Engineer: This site on the DUF4269 domain-containing protein mixes exposed hydrophobic side chains with polar and charged ones. How does a small helical binder cover the greasy surface and still satisfy the groups around it?

The target sequence: MVAIFSNWRIVRELSDLKIFLVLQEFEPVLTGTIPLDIAITSSDLDISCAIKNHDEFKQKLFEHYKEQLQFSCRTKSRFEETASICSFKGQNFEIEIFGQNLRVAEQNAYRHMIIEHKILQENDEKFRRDIIKLKERGLKTEPAFAKLLGLEGNPYQALLDYKANLF

The 84-residue starting minibinder: MKKKKKKLRKELRREIRFFFILSPSQFSEEAQELEEELVELVLNGGSSRQLRSVMNKFYKKFGKKSKNARKLFRKIIKALKKLE

The two are predicted to dock like this:
């Protein structure tokens, strides 16, 4: 399934849903495993957004996507971090839209993606295949990277700390 | 030698796709056509005229405003020389 996530299928899906048109005011960026070319069959299309008003964001998504299968949209607050997550099933992909009051480049999903991209650049094709195999067996992306790199502790924080070894 | 060039083509395709995914204009028809032209050039080569045309389009659209675009521009030029 090497070409399962070709640009054409991704572009078609997002264009048909008008994702970037609907979200244009929120700094929308495609993040996650599809940009990294490590996606598996069950991988989502993840869009990260910079937002200031969570209720406005959710209302806009509800207005445009409420008829999509399994549409769900909620805001979660944990400690001092508030984020909104909207999800639904598209034609070929599950869609997840994430909003936080941070510029997208400062959001963890983006930061992890940049680090992971650099790691993939600096390793061979076997490393990429091994990441995909771990993900197919149920590991999330960051735990899979941390395992192959031999990093200890919380894999999400460990990868952020690993950045100093790359740059 | 064949294996080395195949690896380089894969790496360049990934870099081009990664650049366009992070671009603010990534889903414009113009940007999508340009991405396809760059990928085709990297995978299959092209004439000197085609190379110049595609790389000029890329630089004109992105190169003035984006350091990452200028880095990718240089990387593609250097790599195409090796793929020759």
């Amino acid at each position: 399934m090497v070409a399962i996530f070709s640009n054409w299928r991704i572009v078609r899906e997002l264009s048909d849903l008008k994702i970037f048109l609907v979200l244009q005011e929120f700094e929308p960026v495609l993040t996650g495993t599809i940009p990294l070319d490590i996606a598996i069959t069950s991988s989502d299309l993840d869009i990260s957004c910079a937002i200031k008003n969570h209720d406005e964001f959710k209302q806009k998504l509800f207005e445009h996507y409420k008829e999509q299968l399994q549409f769900s949209c909620r805001t979660k607050s944990r400690f001092e971090e508030t984020a909104s997550i909207c999800s639904f099933k598209g034609q070929n992909f599950e869609i997840e839209i994430f909003g936080q009051n941070l510029r997208v480049a400062e959001q963890n999903a983006y930061r992890h993606m940049i680090i992971e991209h650099k790691i993939l650049q600096e390793n061979d094709e076997k490393f990429r295949r091994d990441i995909i195999k771990l993900k197919e067996r149920g590991l999330k992306t960051e735990p899979a990277f941390a395992k192959l790199l031999g990093l200890e502790g919380n894999p999400y924080q460990a990868l952020l700390d690993y950045k100093a070894n790359l740059f | 030698m064949k294996k080395k060039k195949k690896k380089l083509r894969k790496e360049l395709r990934r870099e081009i796709r990664f650049f366009f995914i992070l671009s603010p204009s990534q889903f414009s028809e113009e940007a999508q056509e340009l991405e396809e032209e760059l990928v085709e050039l990297v995978l299959n080569g092209g004439s000197s005229r085609q190379l110049r045309s595609v790389m000029n389009k890329f630089y004109k659209k992105f190169g003035k405003k984006s350091k990452n675009a200028r880095k990718l521009f240089r990387k593609i030029i250097k790599a195409l020389k090796k793929l020759e």

Analyst: All the structures and outcomes here are computed, and none is measured. At the start, the binder's first helix lays Phe18 and Ile21 around the target's Pro35, while its Arg14 and Glu15 make polar contacts nearby. Each candidate is compared with the incumbent, the best design so far.

Engineer: What happens with binder Arg14 to Pro?

Analyst: It ranks far worse. Arg14 forms salt bridges with the target's Asp37 and Glu125 and rests against target Arg128, despite their like charges. Proline has no charge and lacks the backbone NH that a helix needs, so it probably harms both pairing and fold. The candidate cannot be placed reliably on the target.

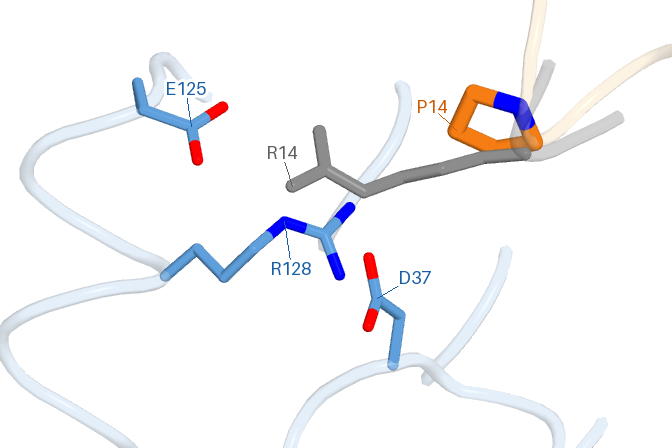
Arg14 to Pro, laid onto the earlier pose, with the old side chain gray, the new one orange, and target Asp37, Glu125 and Arg128 blue. In every panel, a dashed line is a polar contact in that particular model; the text follows the consensus of the predictions, so the two can differ.

Engineer: And next door, Glu15 to Arg?

Analyst: That scores below the incumbent. Glu15 hydrogen-bonds to His117 and Gln121 on a target helix. Arginine is longer, positive and a donor where glutamate is an acceptor, which may be why the binding mode becomes uncertain.

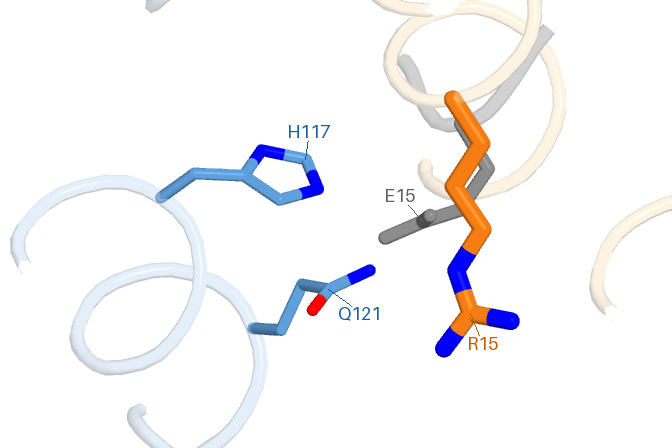
Glu15 to Arg beside target His117 and Gln121.

Engineer: How about Ile21 to Met together with Lys75 to Ser?

Analyst: The ranking is about level, so the incumbent stays. Ile21 sits against the target's Leu30 and Pro35; methionine keeps Pro35 and trades Leu30 for Ile34, apparently a fair hydrophobic exchange. In the binder's fourth helix, Lys75 only grazes target Gln121, and serine makes no lasting contact.

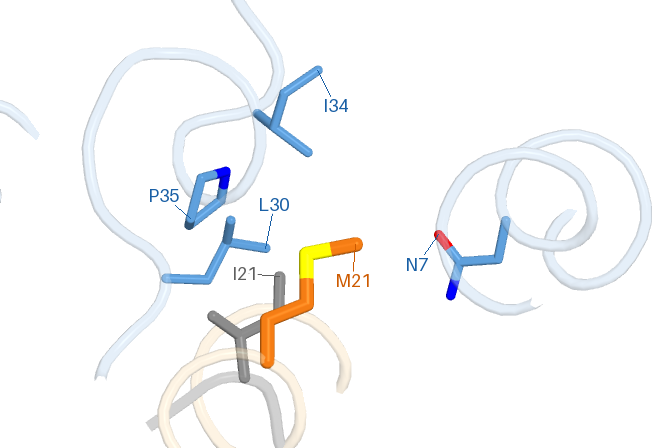
Ile21 to Met near target Leu30, Ile34 and Pro35.

Engineer: What does Phe18 to Met do?

Analyst: It is predicted to destabilize the complex. Phe18 nestles among the target's Pro35, Met113, Ile114 and His117. Methionine is hydrophobic too, but a slim, flexible chain presumably fills that space less well than a flat ring. No dependable pose emerges.

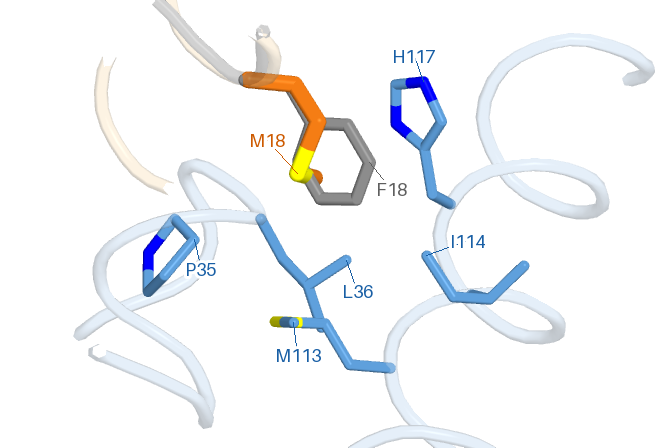
Phe18 to Met among target Pro35, Leu36, Met113, Ile114 and His117.

Engineer: Take Gln26 to Met with Glu36 to Pro.

Analyst: The pair ranks worse. The binder's Gln26, in a loop, brushes target Phe20 and Leu30, while its Glu36, in the second helix, has no regular partner on the target. Proline could disrupt that helix, but the new pose is uncertain and neither substitution can be singled out.

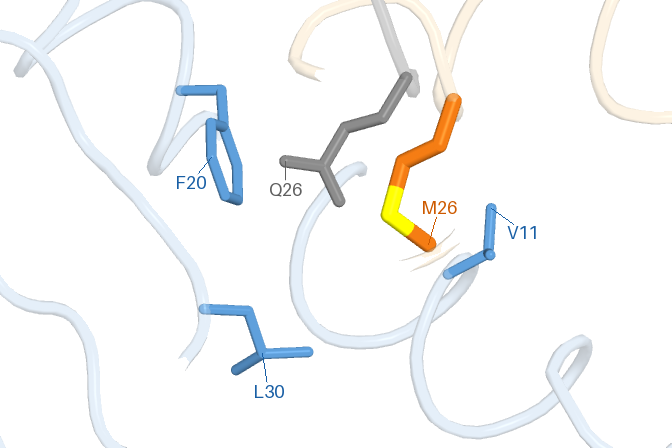
Gln26 to Met near target Val11, Phe20 and Leu30.

Engineer: And Glu36 to Lys alone?

Analyst: It scores about the same and is not kept. Neither side chain engages the target consistently, and both suit a helix, so the charge here seems to matter little.

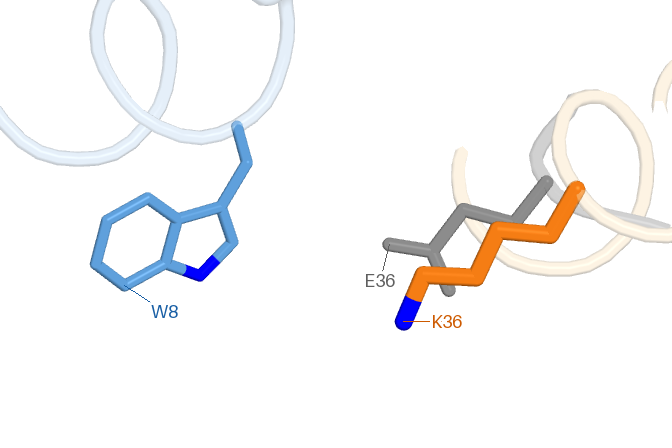
Glu36 to Lys, shown with target Trp8.

Engineer: Where does Phe18 to Pro land?

Analyst: Far below the incumbent. The ring that meets target Pro35, Met113, Ile114 and His117 is gone, and no trustworthy pose remains. The drop exceeds methionine's, plausibly because proline offers less surface and also distorts the binder's first helix.

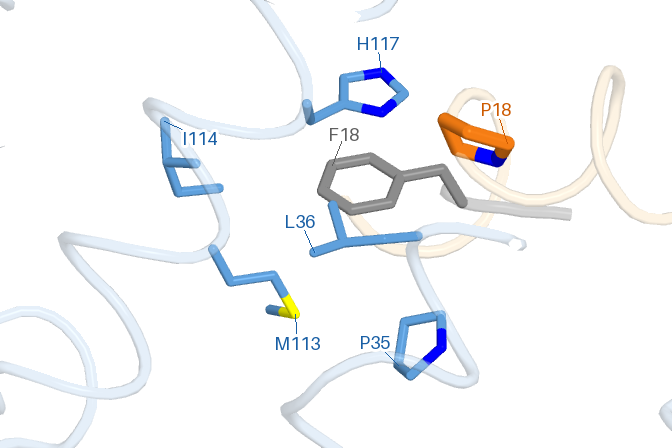
Phe18 to Pro, laid onto the earlier pose, among target Pro35, Leu36, Met113, Ile114 and His117.

Engineer: What about Glu15 to Gln?

Analyst: It is expected to reduce affinity. Glutamine has nearly glutamate's shape and can still hydrogen-bond, yet the placement becomes unreliable. That suggests the target's His117 and Gln121 prefer a charged carboxylate, with both oxygens available as acceptors.

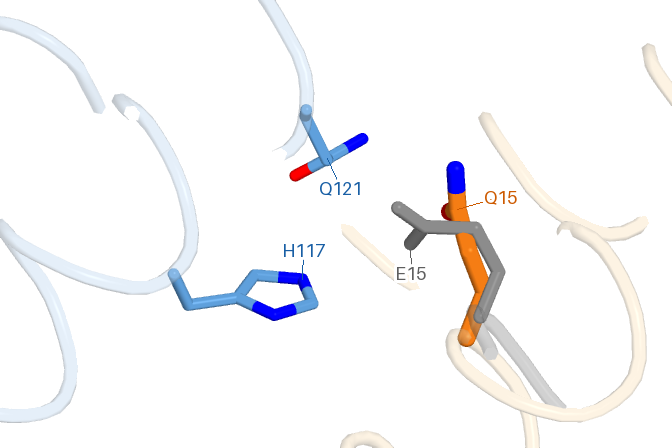
Glu15 to Gln beside target His117 and Gln121.

Engineer: Suppose Arg13 to Gln comes with Glu15 to Lys.

Analyst: That candidate ranks worse. Binder Arg13 has no persistent target contact at this stage, whereas Glu15 bonds to target His117 and Gln121. Losing the acid fits the earlier results, though the pose is unresolved and Gln13 may contribute.

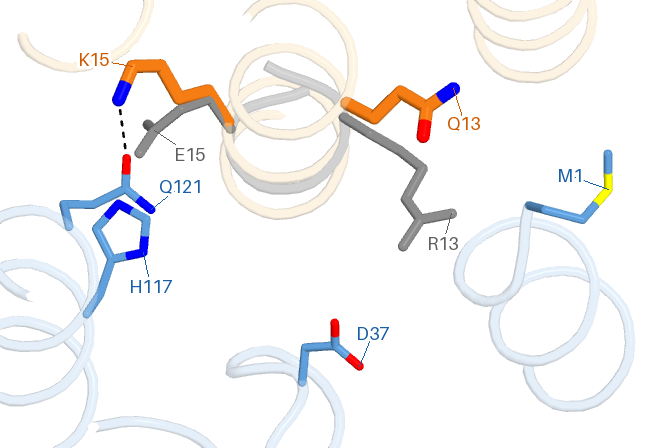
Glu15 to Lys and Arg13 to Gln, with target Met1, Asp37, His117 and Gln121.

Engineer: How does Arg14 to Leu fare?

Analyst: It is predicted to destabilize the complex greatly, and its position on the target is unclear. Leucine is comfortable in a helix but cannot pair with target Asp37 and Glu125. Since leucine and proline both cost so much, the lost salt bridges are the likely common cause.

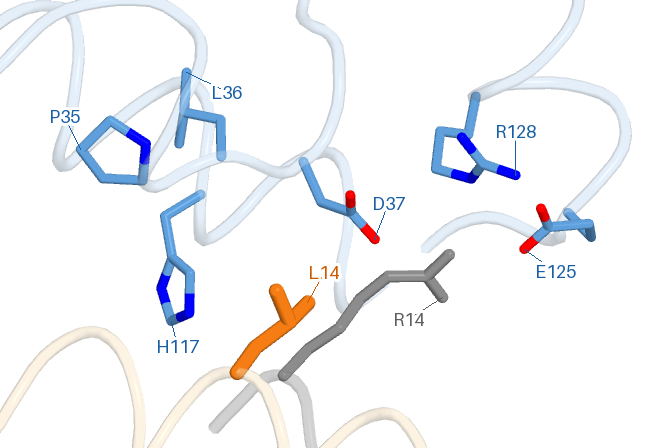
Arg14 to Leu near target Asp37, His117, Glu125 and Arg128.

Engineer: And the binder's own Phe20 to Ile?

Analyst: It scores above the incumbent and replaces it. Neither residue at this first-helix position holds a target contact. Elsewhere, binder Arg17 now meets target Ile34, and binder Leu22 meets target Tyr110 and Ile114, while the hydrogen bond from binder Glu35 to target Asn7 disappears. The smaller side chain may let the helix settle differently, an indirect effect.

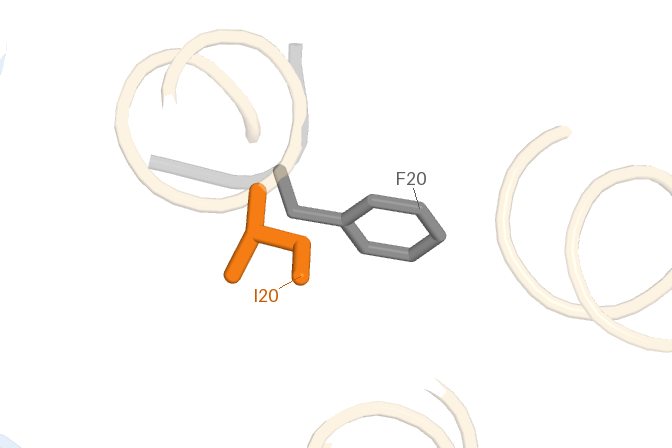
Binder Phe20 to Ile, with no target residue close enough to draw.

Engineer: With Ile20 in place, what does Pro24 to Asn do?

Analyst: It is expected to enhance affinity, and it is carried forward. Pro24, in the loop after the first helix, makes no sustained target contact. Asparagine lightly touches target Phe20 and Pro28, while binder Arg17 stops packing against target Ile34. Those contacts explain little; a more flexible loop with a polar side chain may fit better.

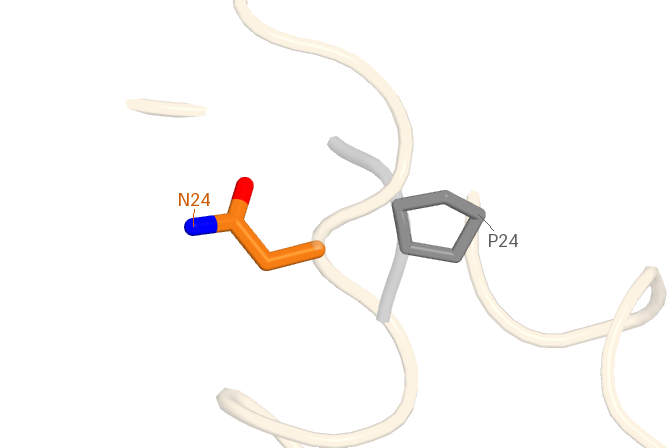
Pro24 to Asn, with no target residue near enough to be shown.

Engineer: In the same loop, Ser28 to Val?

Analyst: That ranks far worse. Serine has no stable target partner, and valine gains one in target Val11, but the binder shifts. Its Ser25 comes against target Phe20 as its Phe27 leaves that residue, and its Asn68 loses target Ile114. The new hydrophobic contact seems to come at the expense of the wider fit.

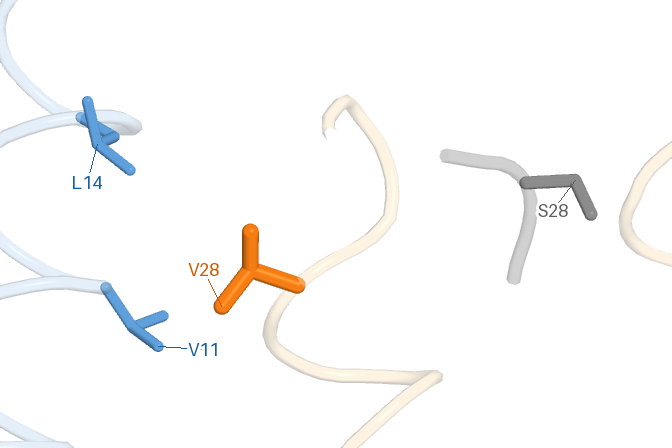
Ser28 to Val near target Val11 and Leu14, with the old binder laid onto the new pose.

Engineer: What is the outcome for Phe18 to Leu?

Analyst: It scores below the incumbent. There, Phe18 reaches the target's Pro35, Leu36, Met113, Ile114 and His117; leucine retains only His117. The pose moves, with binder Leu22 losing target Ile114 and binder Arg17 picking up target Ala3. As with methionine, hydrophobicity without the ring's breadth appears insufficient.

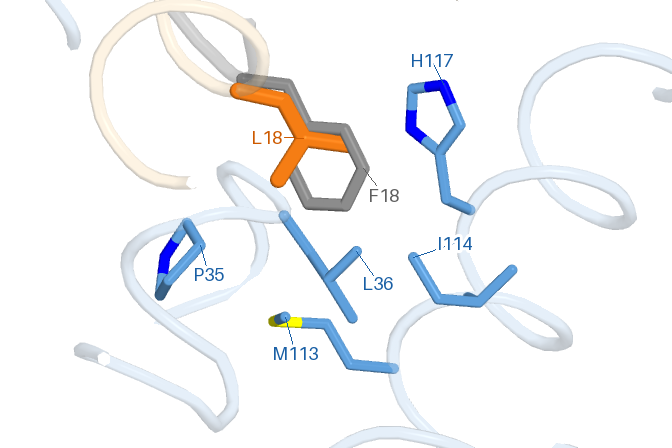
Phe18 to Leu among target Pro35, Leu36, Met113, Ile114 and His117.

Engineer: Consider Glu15 to Ile plus Arg17 to His.

Analyst: Together they are expected to reduce affinity sharply. In the incumbent, Arg17 forms a salt bridge with target Asp37 and a hydrogen bond to the backbone of target Ile34. Histidine is shorter and mostly neutral, and isoleucine cannot replace Glu15's bonds to target His117 and Gln121. The pose is in doubt, and either loss could be responsible.

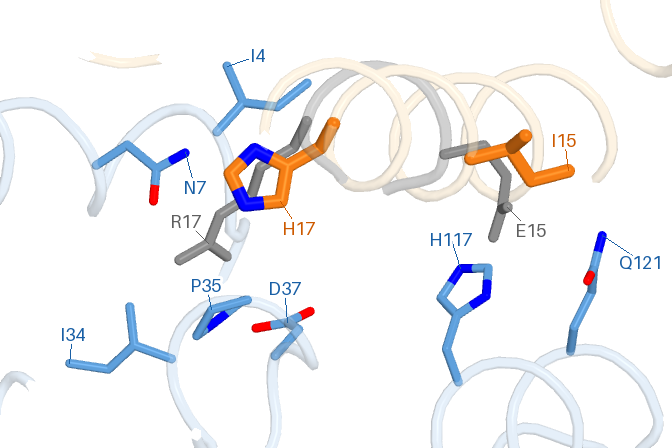
Arg17 to His and Glu15 to Ile near target Ile34, Asp37, His117 and Gln121.

Engineer: And Ile21 to Val with Leu22 to Asn?

Analyst: The candidate falls far below the incumbent, without a credible pose. Ile21 covers target Leu30 and Pro35, and Leu22 covers target Tyr110 and Ile114. Valine shortens one side chain and asparagine makes the other polar. Both probably erode hydrophobic packing, in shares that cannot be separated.

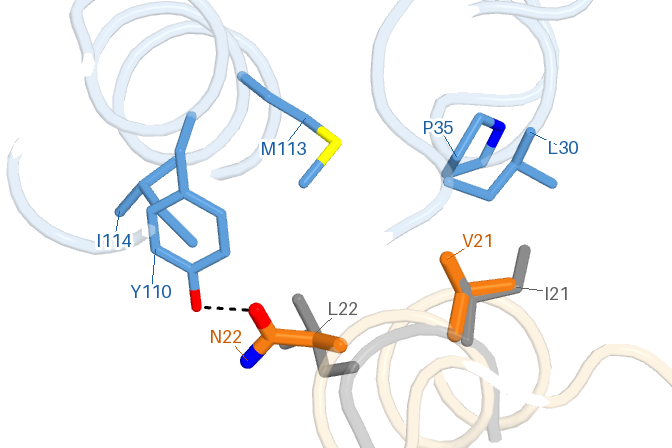
Ile21 to Val and Leu22 to Asn near target Leu30, Pro35, Tyr110 and Ile114.

Engineer: What of Phe58 to Tyr with Lys75 to Glu?

Analyst: The pair is predicted to stabilize the complex and becomes the incumbent. Position 58, in the binder's third helix, stays clear of the target with either ring. Lys75 by now hydrogen-bonds to target Gln121, and glutamate does too, as an acceptor instead of a donor. Binder Gln26 gains packing against target Phe20, and binder Leu72 against target His117. The fit seems closer, but neither substitution can take the credit alone.

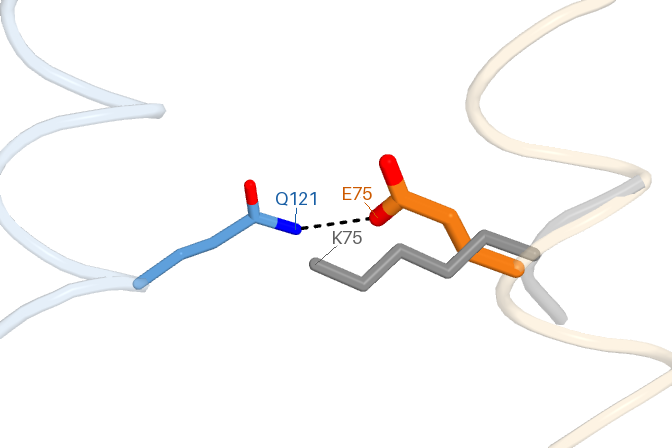
Lys75 to Glu beside target Gln121.

Engineer: How does Glu15 to His compare?

Analyst: It ranks far worse. Histidine still leans on target Gln121 but loses the hydrogen bonds to it and to target His117. Binder Phe18 also parts from target Leu36, and binder Leu72 from His117. The carboxylate may therefore help seat the neighbouring hydrophobic residues.

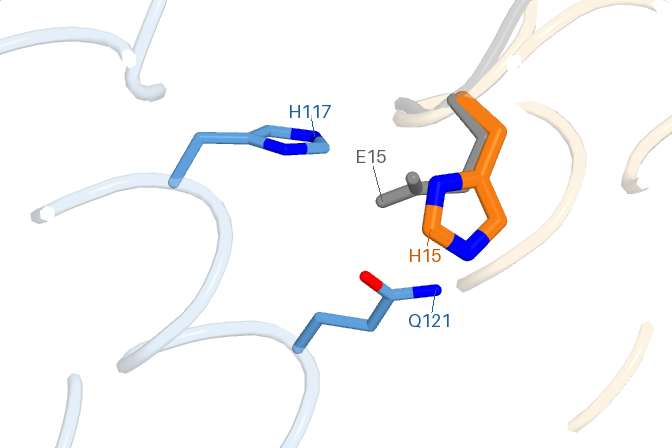
Glu15 to His beside target His117 and Gln121.

Engineer: Which design comes out best overall?

Analyst: The one carrying Phe20 to Ile, Pro24 to Asn, Phe58 to Tyr and Lys75 to Glu. It ranks far better than the start, and its interface is predicted with confidence.

Its sequence: MKKKKKKLRKELRREIRFFIILSNSQFSEEAQELEEELVELVLNGGSSRQLRSVMNKYYKKFGKKSKNARKLFREIIKALKKLE

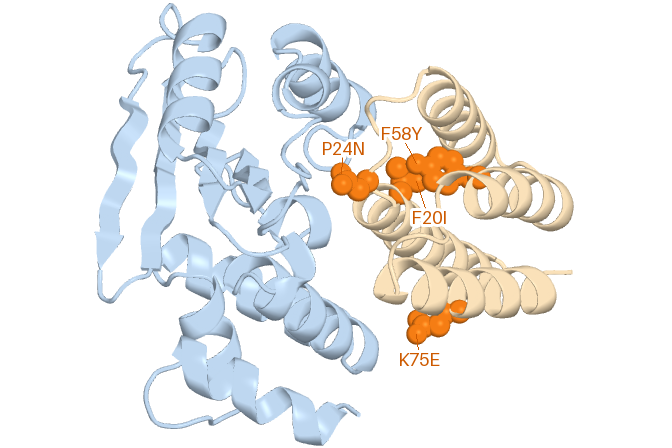
The whole final complex, with the target pale blue, the binder pale orange and the side chains that differ from the start as orange spheres.

Engineer: So what does this target want from a binder?

Analyst: The predictions favor a helix with a hydrophobic centre and well-matched charges beside it. Binder position 18 needs a broad ring like phenylalanine's to span target Pro35, Leu36, Met113, Ile114 and His117. Position 14 needs arginine's positive charge for target Asp37 and Glu125, and position 15 needs glutamate for target His117 and Gln121, where even glutamine falls short. On the weaker evidence of paired substitutions, sizeable hydrophobic side chains suit position 21, against target Leu30 and Pro35, and position 22, against target Tyr110 and Ile114, while arginine at 17 suits target Asp37 and the Ile34 backbone.

Around that core, the final model has the binder's Arg13 and Arg17 against target Phe5, its Asn24 bonded to the backbone of target Pro28, and its Gln26 on target Phe20. From the fourth helix, Asn68 bonds to target Tyr110, Leu72 rests on target His117, and Glu75 bonds to target Gln121.

The predictions disfavor proline in the contact helix, smaller side chains at 18, neutral ones at 14, neutral or positive ones at 15, and valine at 28. They favor leaving the core contacts intact and refining the positions around them, including some that do not touch the target.